Mutating an antibody Fv against a conjugal transfer protein

The target was a conjugal transfer protein from Gammaproteobacteria: MKKSLLFALMVGMLPLTANAASEDECSIWLCLPTGFPSGCEGAKSAFKDRVKHLKSPLPGFIGCATQTNEHASEMTYQEGAAAKMPDGSYIDGTRCNHYWDAPNDKWRWEPHGCIGTYYYIDTYEDGNLYGDRYYYQY

The starting Fv, with its heavy chain (HC) and light chain (LC) each numbered sequentially, was: VH: QVQLQQPGTDLVKPGASVKLSCKASGYDITSYFTHWVKQRPGQGLEWIGNIFPRFGLINQNEKFKNKATLTVDKSSSTAYMHLSSLTSEDSAVYYCAIRMSTYEYWGQGTTLTVSS VL: DIVMTQSQKFMSTSVGDRVSVTCKASQNLDDSVAWYQQKPGQSPKALIYSATKRYSGVPDRFTGSGSGTDFTLTISDVQSEDLTEYFCEQREGLVMTFGGGTKLEIK

Folding the sequences together gives this model.
């Protein structure tokens, strides 16, 4: 006769120690998709600090609450690359690459005329796009 | 002008509940963490918790998790703290506060008296 | 829980002096410390954030220092209005705690 040992000790784990976020870091979730308006200076500094230290641009959203709230939003984000153009526009989904074009024996930029590689963040609330795409550079 | 308005006093009986209010003006209450702080007479400051209504985030000192419930009514721009099962230990001044850039804004505090 | 200890509950000083209020954390904090002033019958007033940065409108005579576990608020050229109570606060994560407070008194 075998005893099935259900080790579903889903014991409430100790508070997650990894990726606990500060108030300013958690405010990035609101401030970044709105373009860091007035009142978002703390969040903007926290964002810049995370990028400077090669952390994820936003903290894990779960680490922004100490207790479960059934009405809490579920926040996620996606990143991508973009090539910045001289007119201030972006070509999304590509880097601004500088490479040797051996068949034509010259250096070139791809996409043509791009001036730098930027990155973007799209923020989602409950699976729906929240706010605007935010462009930044490391 | 950013302002947090709290009633000056509230008197309640032991075992009752009370709902303390903090009315915000001059900003969008849903876009900031509203903090609640307790101060017993002649004693120090004790952080209770905060609430960020836009995304439903609540953070709370474990000491108060069965004592205090934090809510916000967006339509009246008012934060609330519900205190239950009141005892004399709950007699204190209760402050609400927000942090905005290089400023902090505090309500004037509500003096709660729990009197048998 | 992070405990913030202000070992001196009372300190005596005189107008024009330099005084230092200390705060010790039970664990290493980077710079996640704030300092508050509270006058009798008034709400706390924020002075310092991130251990060393002054809030807008706070006089230059208030200086924050320290890192790790030991933090200090220094008041140079003490004014009569500075003879009141000071609290440290940790902001390391989303749960905050205050020190017990230090009252500055006239010598």
């Amino acid at each position: 006769m075998k005893k099935s040992l259900l080790f579903a000790l889903m014991v409430g784990m100790l508070p997650l120690t990894a990726n606990a976020a500060s108030e300013d870091e958690c405010s990035i979730w609101l401030c970044l998709p709105t373009g860091f308006p007035s009142g978002c200076e703390g969040a903007k500094s926290a964002f810049k600090d995370r990028v400077k230290h090669l952390k994820s641009p936003l903290p894990g959203f779960i680490g922004c609450a100490t207790q479960t709230n059934e009405h809490a939003s579920e926040m996620t984000y996606q990143e991508g690359a973009a090539a910045k153009m001289p007119d201030g526009s972006y070509i999304d989904g590509t880097r601004c690459n500088h490479y040797w074009d051996a068949p034509n024996d010259k250096w070139r930029w791809e996409p043509h005329g791009c001036i730098g590689t930027y990155y973007y963040i799209d923020t989602y609330e409950d699976g729906n796009l929240y706010g605007d795409r935010y462009y930044y550079q490391y | 002008q950013v302002q947090l308005q709290q009633p000056g006093t509230d008197l309640v009986k032991p075992g009752a509940s009370v709902k303390l209010s903090c009315k915000a003006s001059g900003y969008d209450i849903t876009s900031y963490f509203t903090h609640w702080v307790k101060q017993r007479p002649g004693q120090g400051l004790e952080w209770i918790g905060n609430i960020f209504p836009r995304f439903g985030l609540i953070n709370q000192n474990e000491k108060f998790k069965n004592k205090a419930t934090l809510t916000v009514d967006k339509s009246s721009s008012t934060a609330y703290m519900h205190l239950s099962s009141l005892t004399s230990e709950d007699s204190a001044v209760y402050y609400c506060a927000i942090r905005m850039s290089t400023y902090e804004y505090w309500g004037q505090g509500t003096t709660l008296t729990v009197s048998s | 829980d992070i405990v913030m200890t202000q070992s001196q509950k009372f300190m005596s000083t005189s107008v024009g002096d330099r005084v230092s209020v200390t705060c010790k954390a039970s664990q290493n904090l980077d710079d996640s410390v704030a300092w508050y002033q509270q006058k009798p019958g008034q709400s706390p007033k924020a002075l310092i954030y991130s251990a060393t940065k002054r809030y807008s409108g706070v006089p230059d005579r208030f200086t924050g220092s320290g890192s790790g576990t030991d933090f200090t608020l220094t008041i140079s050229d003490v004014q009569s209005e500075d003879l009141t109570e000071y609290f440290c606060e940790q902001r390391e994560g989303l749960v905050m705690t205050f020190g017990g407070g230090t009252k500055l008194e006239i010598k």

All structures and binding effects described here are computed predictions that only experiments could confirm.

The first candidate, HC Y32F/F55H, ranked far lower than the starting sequence. HC Phe55, in CDR-H2, had nestled among target Trp29, Leu30, Phe61, Met75 and Tyr130, whereas HC Tyr32 only grazed target Ser38 and Gly39. The mutant could not be placed reliably. A polar imidazole probably suited that hydrophobic pocket poorly, although the two mutations were not tested separately.

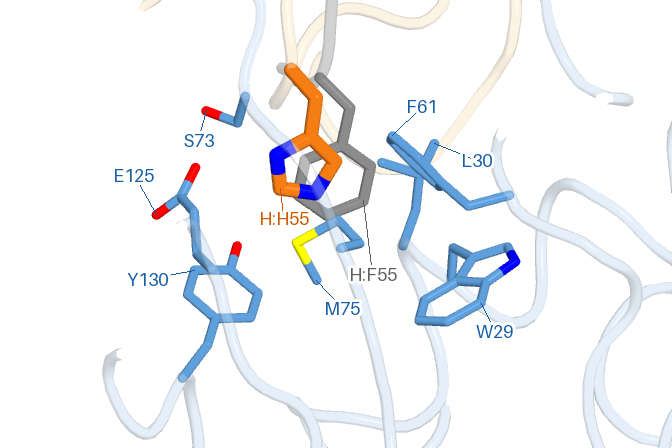
HC F55H is shown with target Trp29, Leu30, Phe61 and Met75, with the old side chain gray, the new one orange and the target residues blue. Each close-up shows one of several predicted models, with close polar atoms joined by dashes; some don't hold up in repeat predictions, and the text doesn't count them.

LC S32K/V95L ranked higher and became the parent sequence. In CDR-L3, Val95 had scarcely reached target Thr66, and the longer leucine packed against it. LC position 32 made no steady contact as serine or lysine. Elsewhere, HC Ile58 gained a backbone hydrogen bond to target Thr66, while HC Ser101 lost its bond to target Glu41 and LC Leu94 left target Ala21. A closer fit around Thr66 may have outweighed those losses.

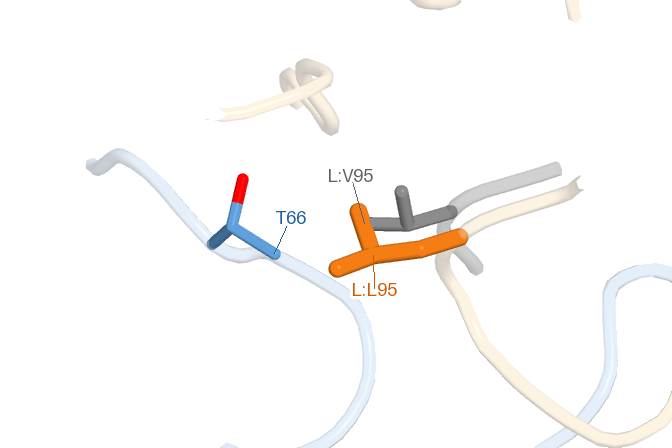
LC V95L is shown beside target Thr66.

HC S31N/G56F ranked lower than this new parent. Both positions went from glancing contact to real packing, HC Asn31 against target Leu30 and HC Phe56 against target His71 and Ala72. However, HC Ile58 lost its recently acquired bond to target Thr66. Replacing a flexible glycine may have strained CDR-H2 more than the added contact could repay.

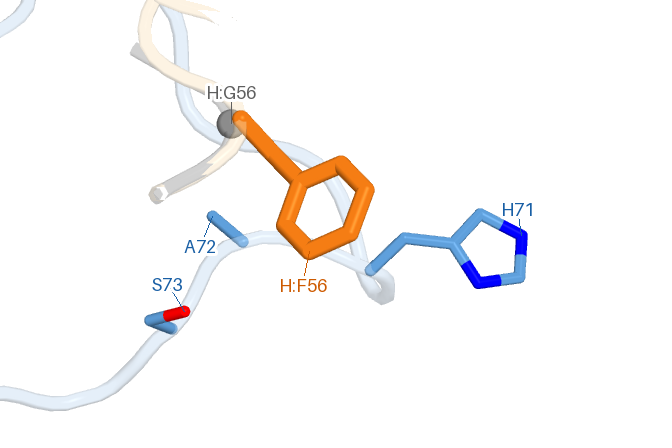
HC G56F is shown with target His71, Ala72 and Ser73.

With HC F33I/LC L94F, the candidate ranked much lower. HC Phe33 had lain against target Glu23 and Cys26, and isoleucine kept only Glu23. LC Phe94 extended leucine's contact with target Cys64 to Glu23, Cys26 and Ala65. A ring supplied by the light chain was apparently no substitute for the one removed from CDR-H1.

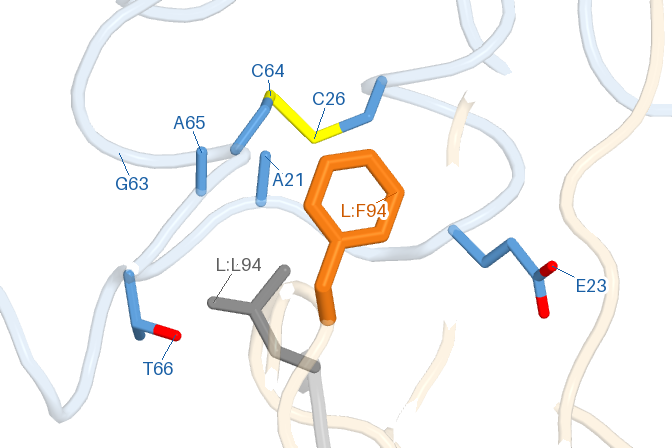
LC L94F appears among target Glu23, Cys26, Cys64 and Ala65.

HC I58T/LC L94W ranked lower than the parent sequence. HC Thr58 preserved the main-chain pairing with target Thr66 and Gln67 but dropped the additional bond to Thr66. LC Trp94 gave up leucine's packing on target Cys64 and merely brushed Asn19 and Ala21, suggesting that the indole did not settle where leucine had.

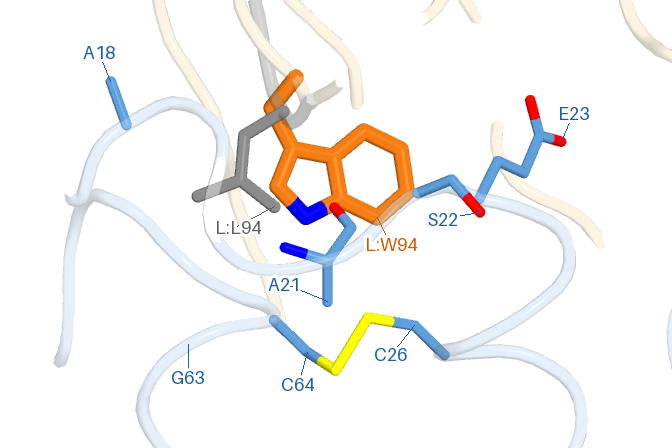
LC L94W is drawn with target Ala21, Ser22, Glu23 and Cys64.

The candidate carrying HC M100I/LC M96L ranked higher, and both mutations were carried forward. The direct changes were small: HC Ile100 grazed target Gly39 where methionine had made no steady contact, and LC Leu96 lost methionine's faint touch on target Glu23. Nearby, HC Ser101 recovered its hydrogen bond to target Glu41, and LC Leu94 gained a main-chain bond with target Ala21 and packing on Ser22. The less flexible branched side chains may have helped position the two CDR3 loops.

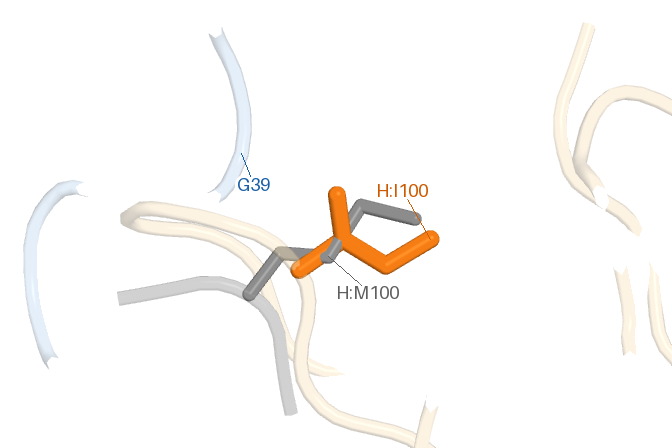
HC M100I is shown near target Gly39.

HC H35R/LC L94Y ranked far lower than the updated parent and gave no trustworthy pose. HC His35 had hydrogen-bonded to target Glu23, while LC Leu94 fitted against target Ser22, Glu23, Cys26 and Cys64. Arginine might seem a natural partner for glutamate, but HC Arg99 already filled that role, and two larger side chains may have crowded the site.

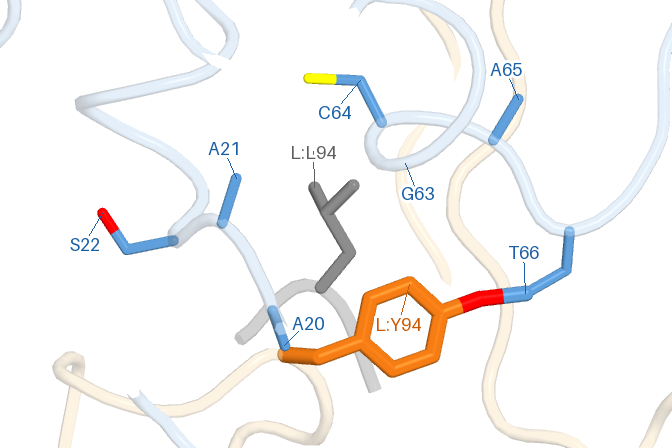
LC L94Y appears with target Ala21, Ser22, Cys64 and Ala65.

For HC R54E/S101T, the ranking was much lower. HC Arg54 had formed a salt bridge with target Glu125. Glutamate touched target Leu30 and hydrogen-bonded to Tyr130, but lost the bridge and brought a like charge into the area. Since HC Thr101 kept the bond to target Glu41 and added packing, the charge reversal was the likelier cause.

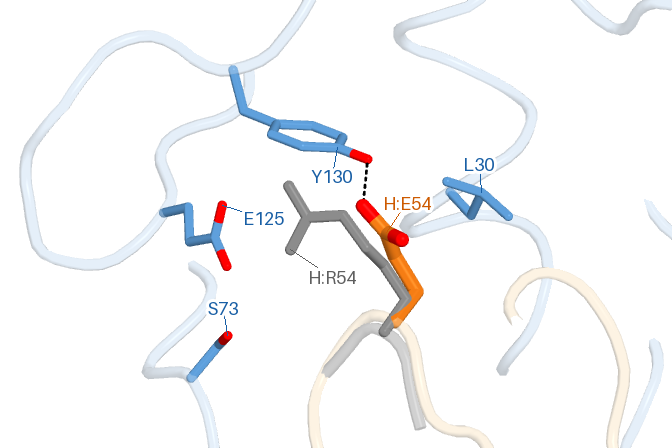
HC R54E is shown with target Leu30, Ser73, Glu125 and Tyr130.

HC F55G/S101T ranked far below the parent sequence. HC Gly55 retained the main-chain hydrogen bond with target Ser73, but all of the ring's packing disappeared. HC Thr101 bonded to the backbone of target Gly39 in place of Glu41, and LC Leu94 lost its hold on target Ala21 through Glu23. The emptied hydrophobic pocket probably accounted for much of the drop.

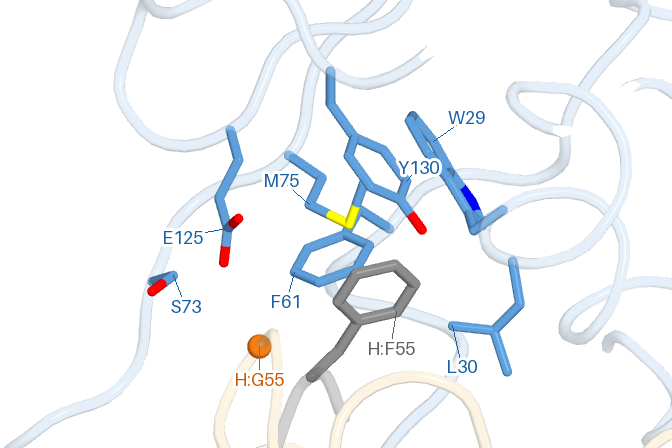
HC F55G is drawn among target Trp29, Leu30, Phe61, Ser73 and Met75.

The adjacent mutations HC F55D/G56A ranked far lower, with no dependable binding geometry to inspect. In the parent, HC Phe55 filled the pocket and HC Gly56 skimmed target Asn69 and Ala72. Burying a carboxylate among nonpolar side chains would be expected to carry a heavy desolvation cost, and alanine may also have restricted the loop.

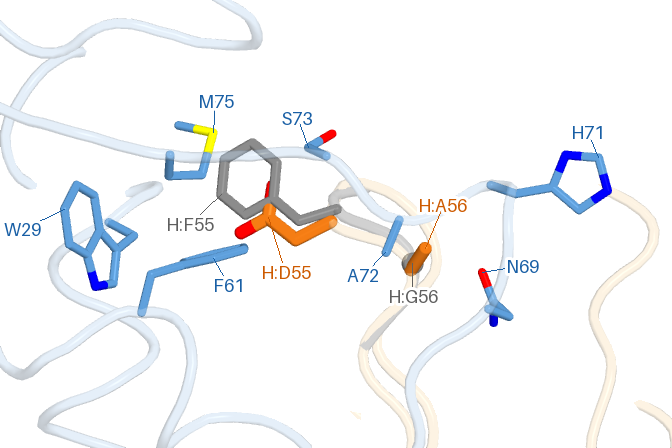
HC F55D/G56A is laid onto the earlier design's pose, with target Trp29, Phe61, Asn69, Ala72 and Met75.

HC H35Y/LC E92L ranked much lower. HC Tyr35 hydrogen-bonded to target Glu23 as histidine had, and packed against it too. LC position 92 stayed peripheral, still near target Ala20 and Ser22 though no longer Asn19. These contacts did not explain so large a fall.

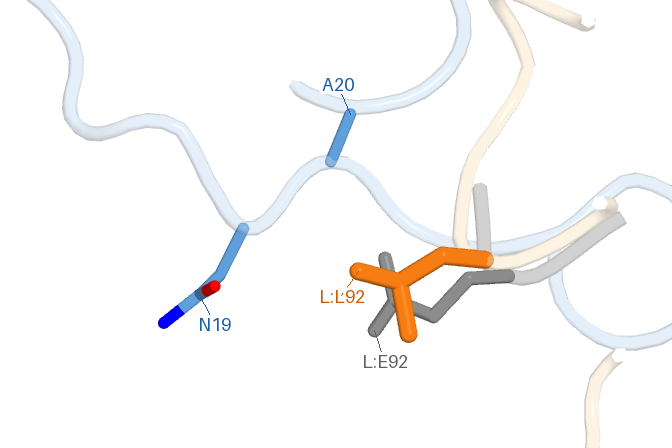
LC E92L is shown beside target Asn19 and Ala20.

Combining HC R54Q/F55L gave a far lower ranking. Neutral HC Gln54 rested on target Leu30, without arginine's salt bridge to Glu125 or its contact with Tyr130. HC Leu55 kept target Trp29, Phe61, Met75 and the main-chain bond with Ser73, but no longer packed against Leu30, Ser73 or Tyr130. Both the missing charge and the less completely filled pocket could have contributed.

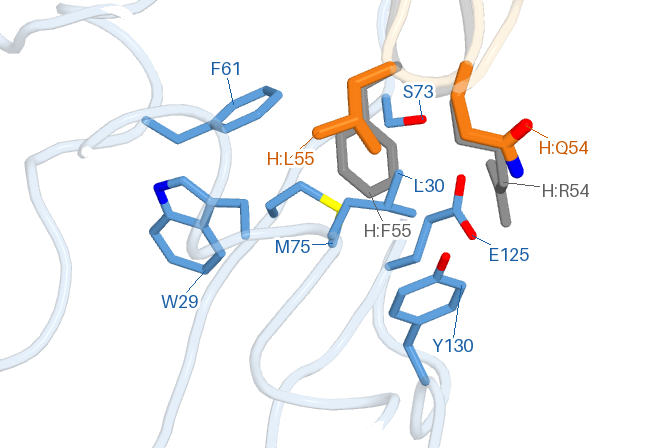
HC R54Q/F55L appears with target Trp29, Leu30, Phe61, Glu125 and Tyr130.

HC Y32S/F55W ranked much lower than the parent sequence. HC Trp55 reproduced phenylalanine's contacts and added a hydrogen bond to target Glu125, while HC Ser32 lost tyrosine's light contact with target Ser38 and Gly39. Meanwhile HC Phe33 came away from target Cys26, and HC Phe52 from target Leu30. Either the larger ring or the loss of tyrosine's bulk may have displaced these neighbors from the target helix.

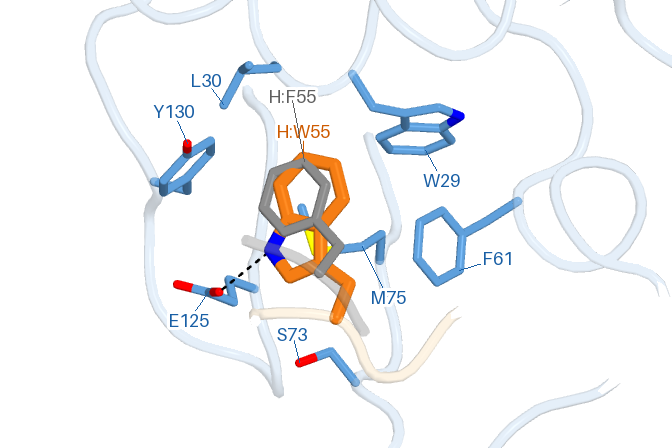
HC F55W is shown among target Trp29, Phe61, Met75, Glu125 and Tyr130.

The HC F52T/F55L candidate ranked far lower. HC Thr52 still touched target Leu30, as phenylalanine had. HC Leu55 reached target Trp29, Leu30, Phe61 and Met75, but lost Tyr130 and both the packing and the hydrogen bond with Ser73. Smaller side chains seemed unable to stand in for the two rings, even though HC Arg54 and Leu57 picked up new contacts.

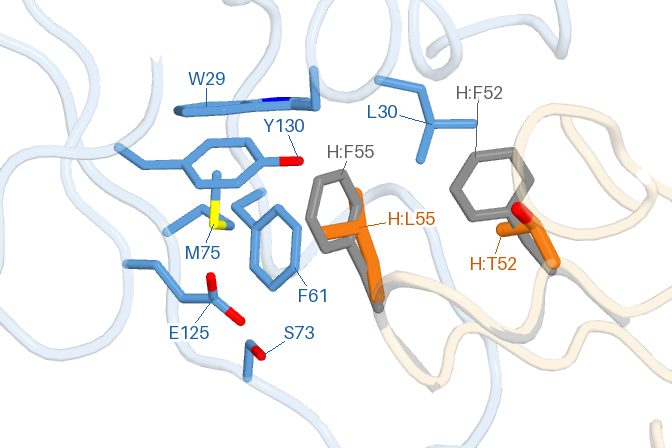
HC F52T/F55L is drawn with target Trp29, Leu30, Phe61, Ser73 and Met75.

HC F33R/L57W ranked lower. HC Arg33 traded phenylalanine's packing on target Cys26 for hydrogen bonds to Ser27 and the Glu23 backbone. HC Trp57 added target Cys26, Trp29 and Cys64 to leucine's contacts with Phe61 and Ala65. Yet HC Phe55 lost its packing on target Ser73 and Tyr130, and HC Gln60 its backbone bond to target Thr66, so the local gains perhaps came at the expense of how CDR-H2 was seated.

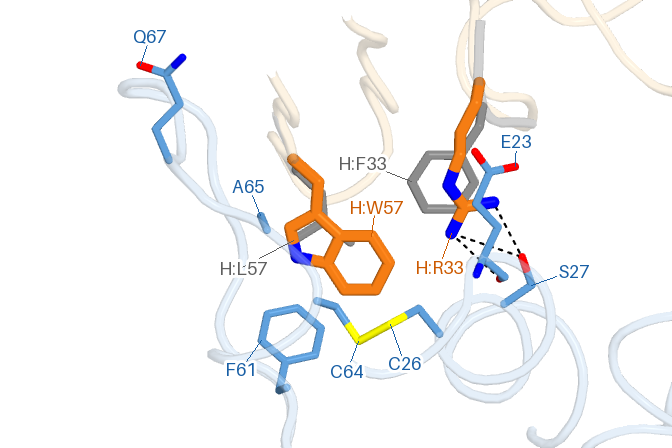
HC F33R/L57W appears with target Glu23, Cys26, Ser27, Phe61 and Cys64.

With HC F55M/LC R91N, the design ranked far lower, and its position on the target was uncertain. LC Arg91 had only brushed target Ser22, whereas HC Phe55 had been extensively packed. Methionine is hydrophobic but lacks a flat, rigid face, which may have mattered here, although a structural role for LC Arg91 could not be excluded.

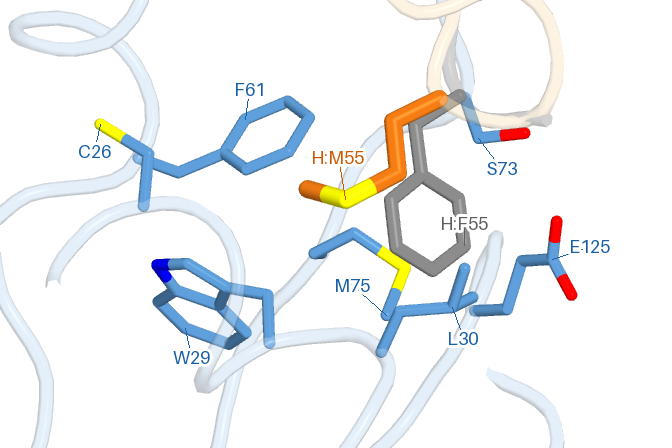
HC F55M is shown with target Trp29, Leu30, Phe61 and Met75.

HC T102Y/LC G93S ranked higher and replaced the parent sequence. HC Thr102, in CDR-H3, had made no steady contact, but tyrosine was long enough to pack against target Glu41. LC Ser93, much like glycine, only skimmed target Ala20 through Ser22, and HC Asn59 gained a hydrogen bond to the backbone of target Ala65. The tyrosine offered a plausible explanation, though its effect was not isolated.

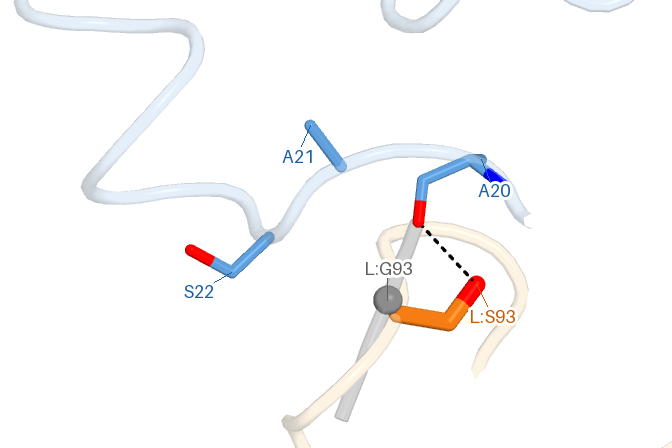
LC G93S is shown beside target Ala20, Ala21 and Ser22.

That candidate was the best overall, ranking far higher than the start, with a confidently predicted interface. It carried HC M100I/T102Y and LC S32K/G93S/V95L/M96L: VH: QVQLQQPGTDLVKPGASVKLSCKASGYDITSYFTHWVKQRPGQGLEWIGNIFPRFGLINQNEKFKNKATLTVDKSSSTAYMHLSSLTSEDSAVYYCAIRISYYEYWGQGTTLTVSS VL: DIVMTQSQKFMSTSVGDRVSVTCKASQNLDDKVAWYQQKPGQSPKALIYSATKRYSGVPDRFTGSGSGTDFTLTISDVQSEDLTEYFCEQRESLLLTFGGGTKLEIK

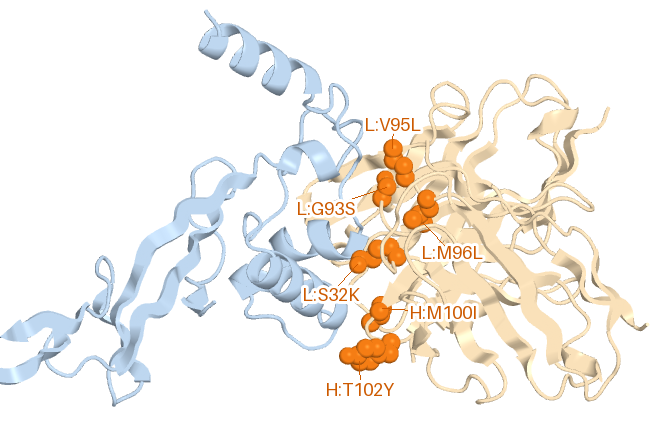
The whole final complex is shown with the target pale blue, the binder pale orange and the side chains that differ from the start as orange spheres.

Against this target, the predictions favored a binder anchored by CDR-H2. That meant phenylalanine at HC 55 in the pocket of target Trp29, Leu30, Phe61, Met75 and Tyr130, a positively charged HC Arg54 facing target Glu125, and hydrophobic support from HC Phe52 and Leu57. HC Ile58, Asn59 and Gln60 supplied hydrogen bonds along target Cys64 through Gln67. Around target Glu23, the preferred set was an aromatic HC Phe33, a hydrogen-bonding HC His35 and a salt-bridging HC Arg99, with aliphatic LC Leu94 alongside.

The predicted gains came around this core, in candidates with a longer aliphatic side chain at LC 95, branched residues at HC 100 and LC 96, and tyrosine at HC 102 joining HC Ser101 at target Glu41. Because mutations came in pairs, each individual preference remains an inference. On that basis, the predictions argued against replacing HC Phe55 even with another hydrophobic residue, removing the positive charge at HC 54, enlarging HC His35 or Gly56, or putting an aromatic ring at LC 94. They did not favor extra contacts that came with a disturbed core.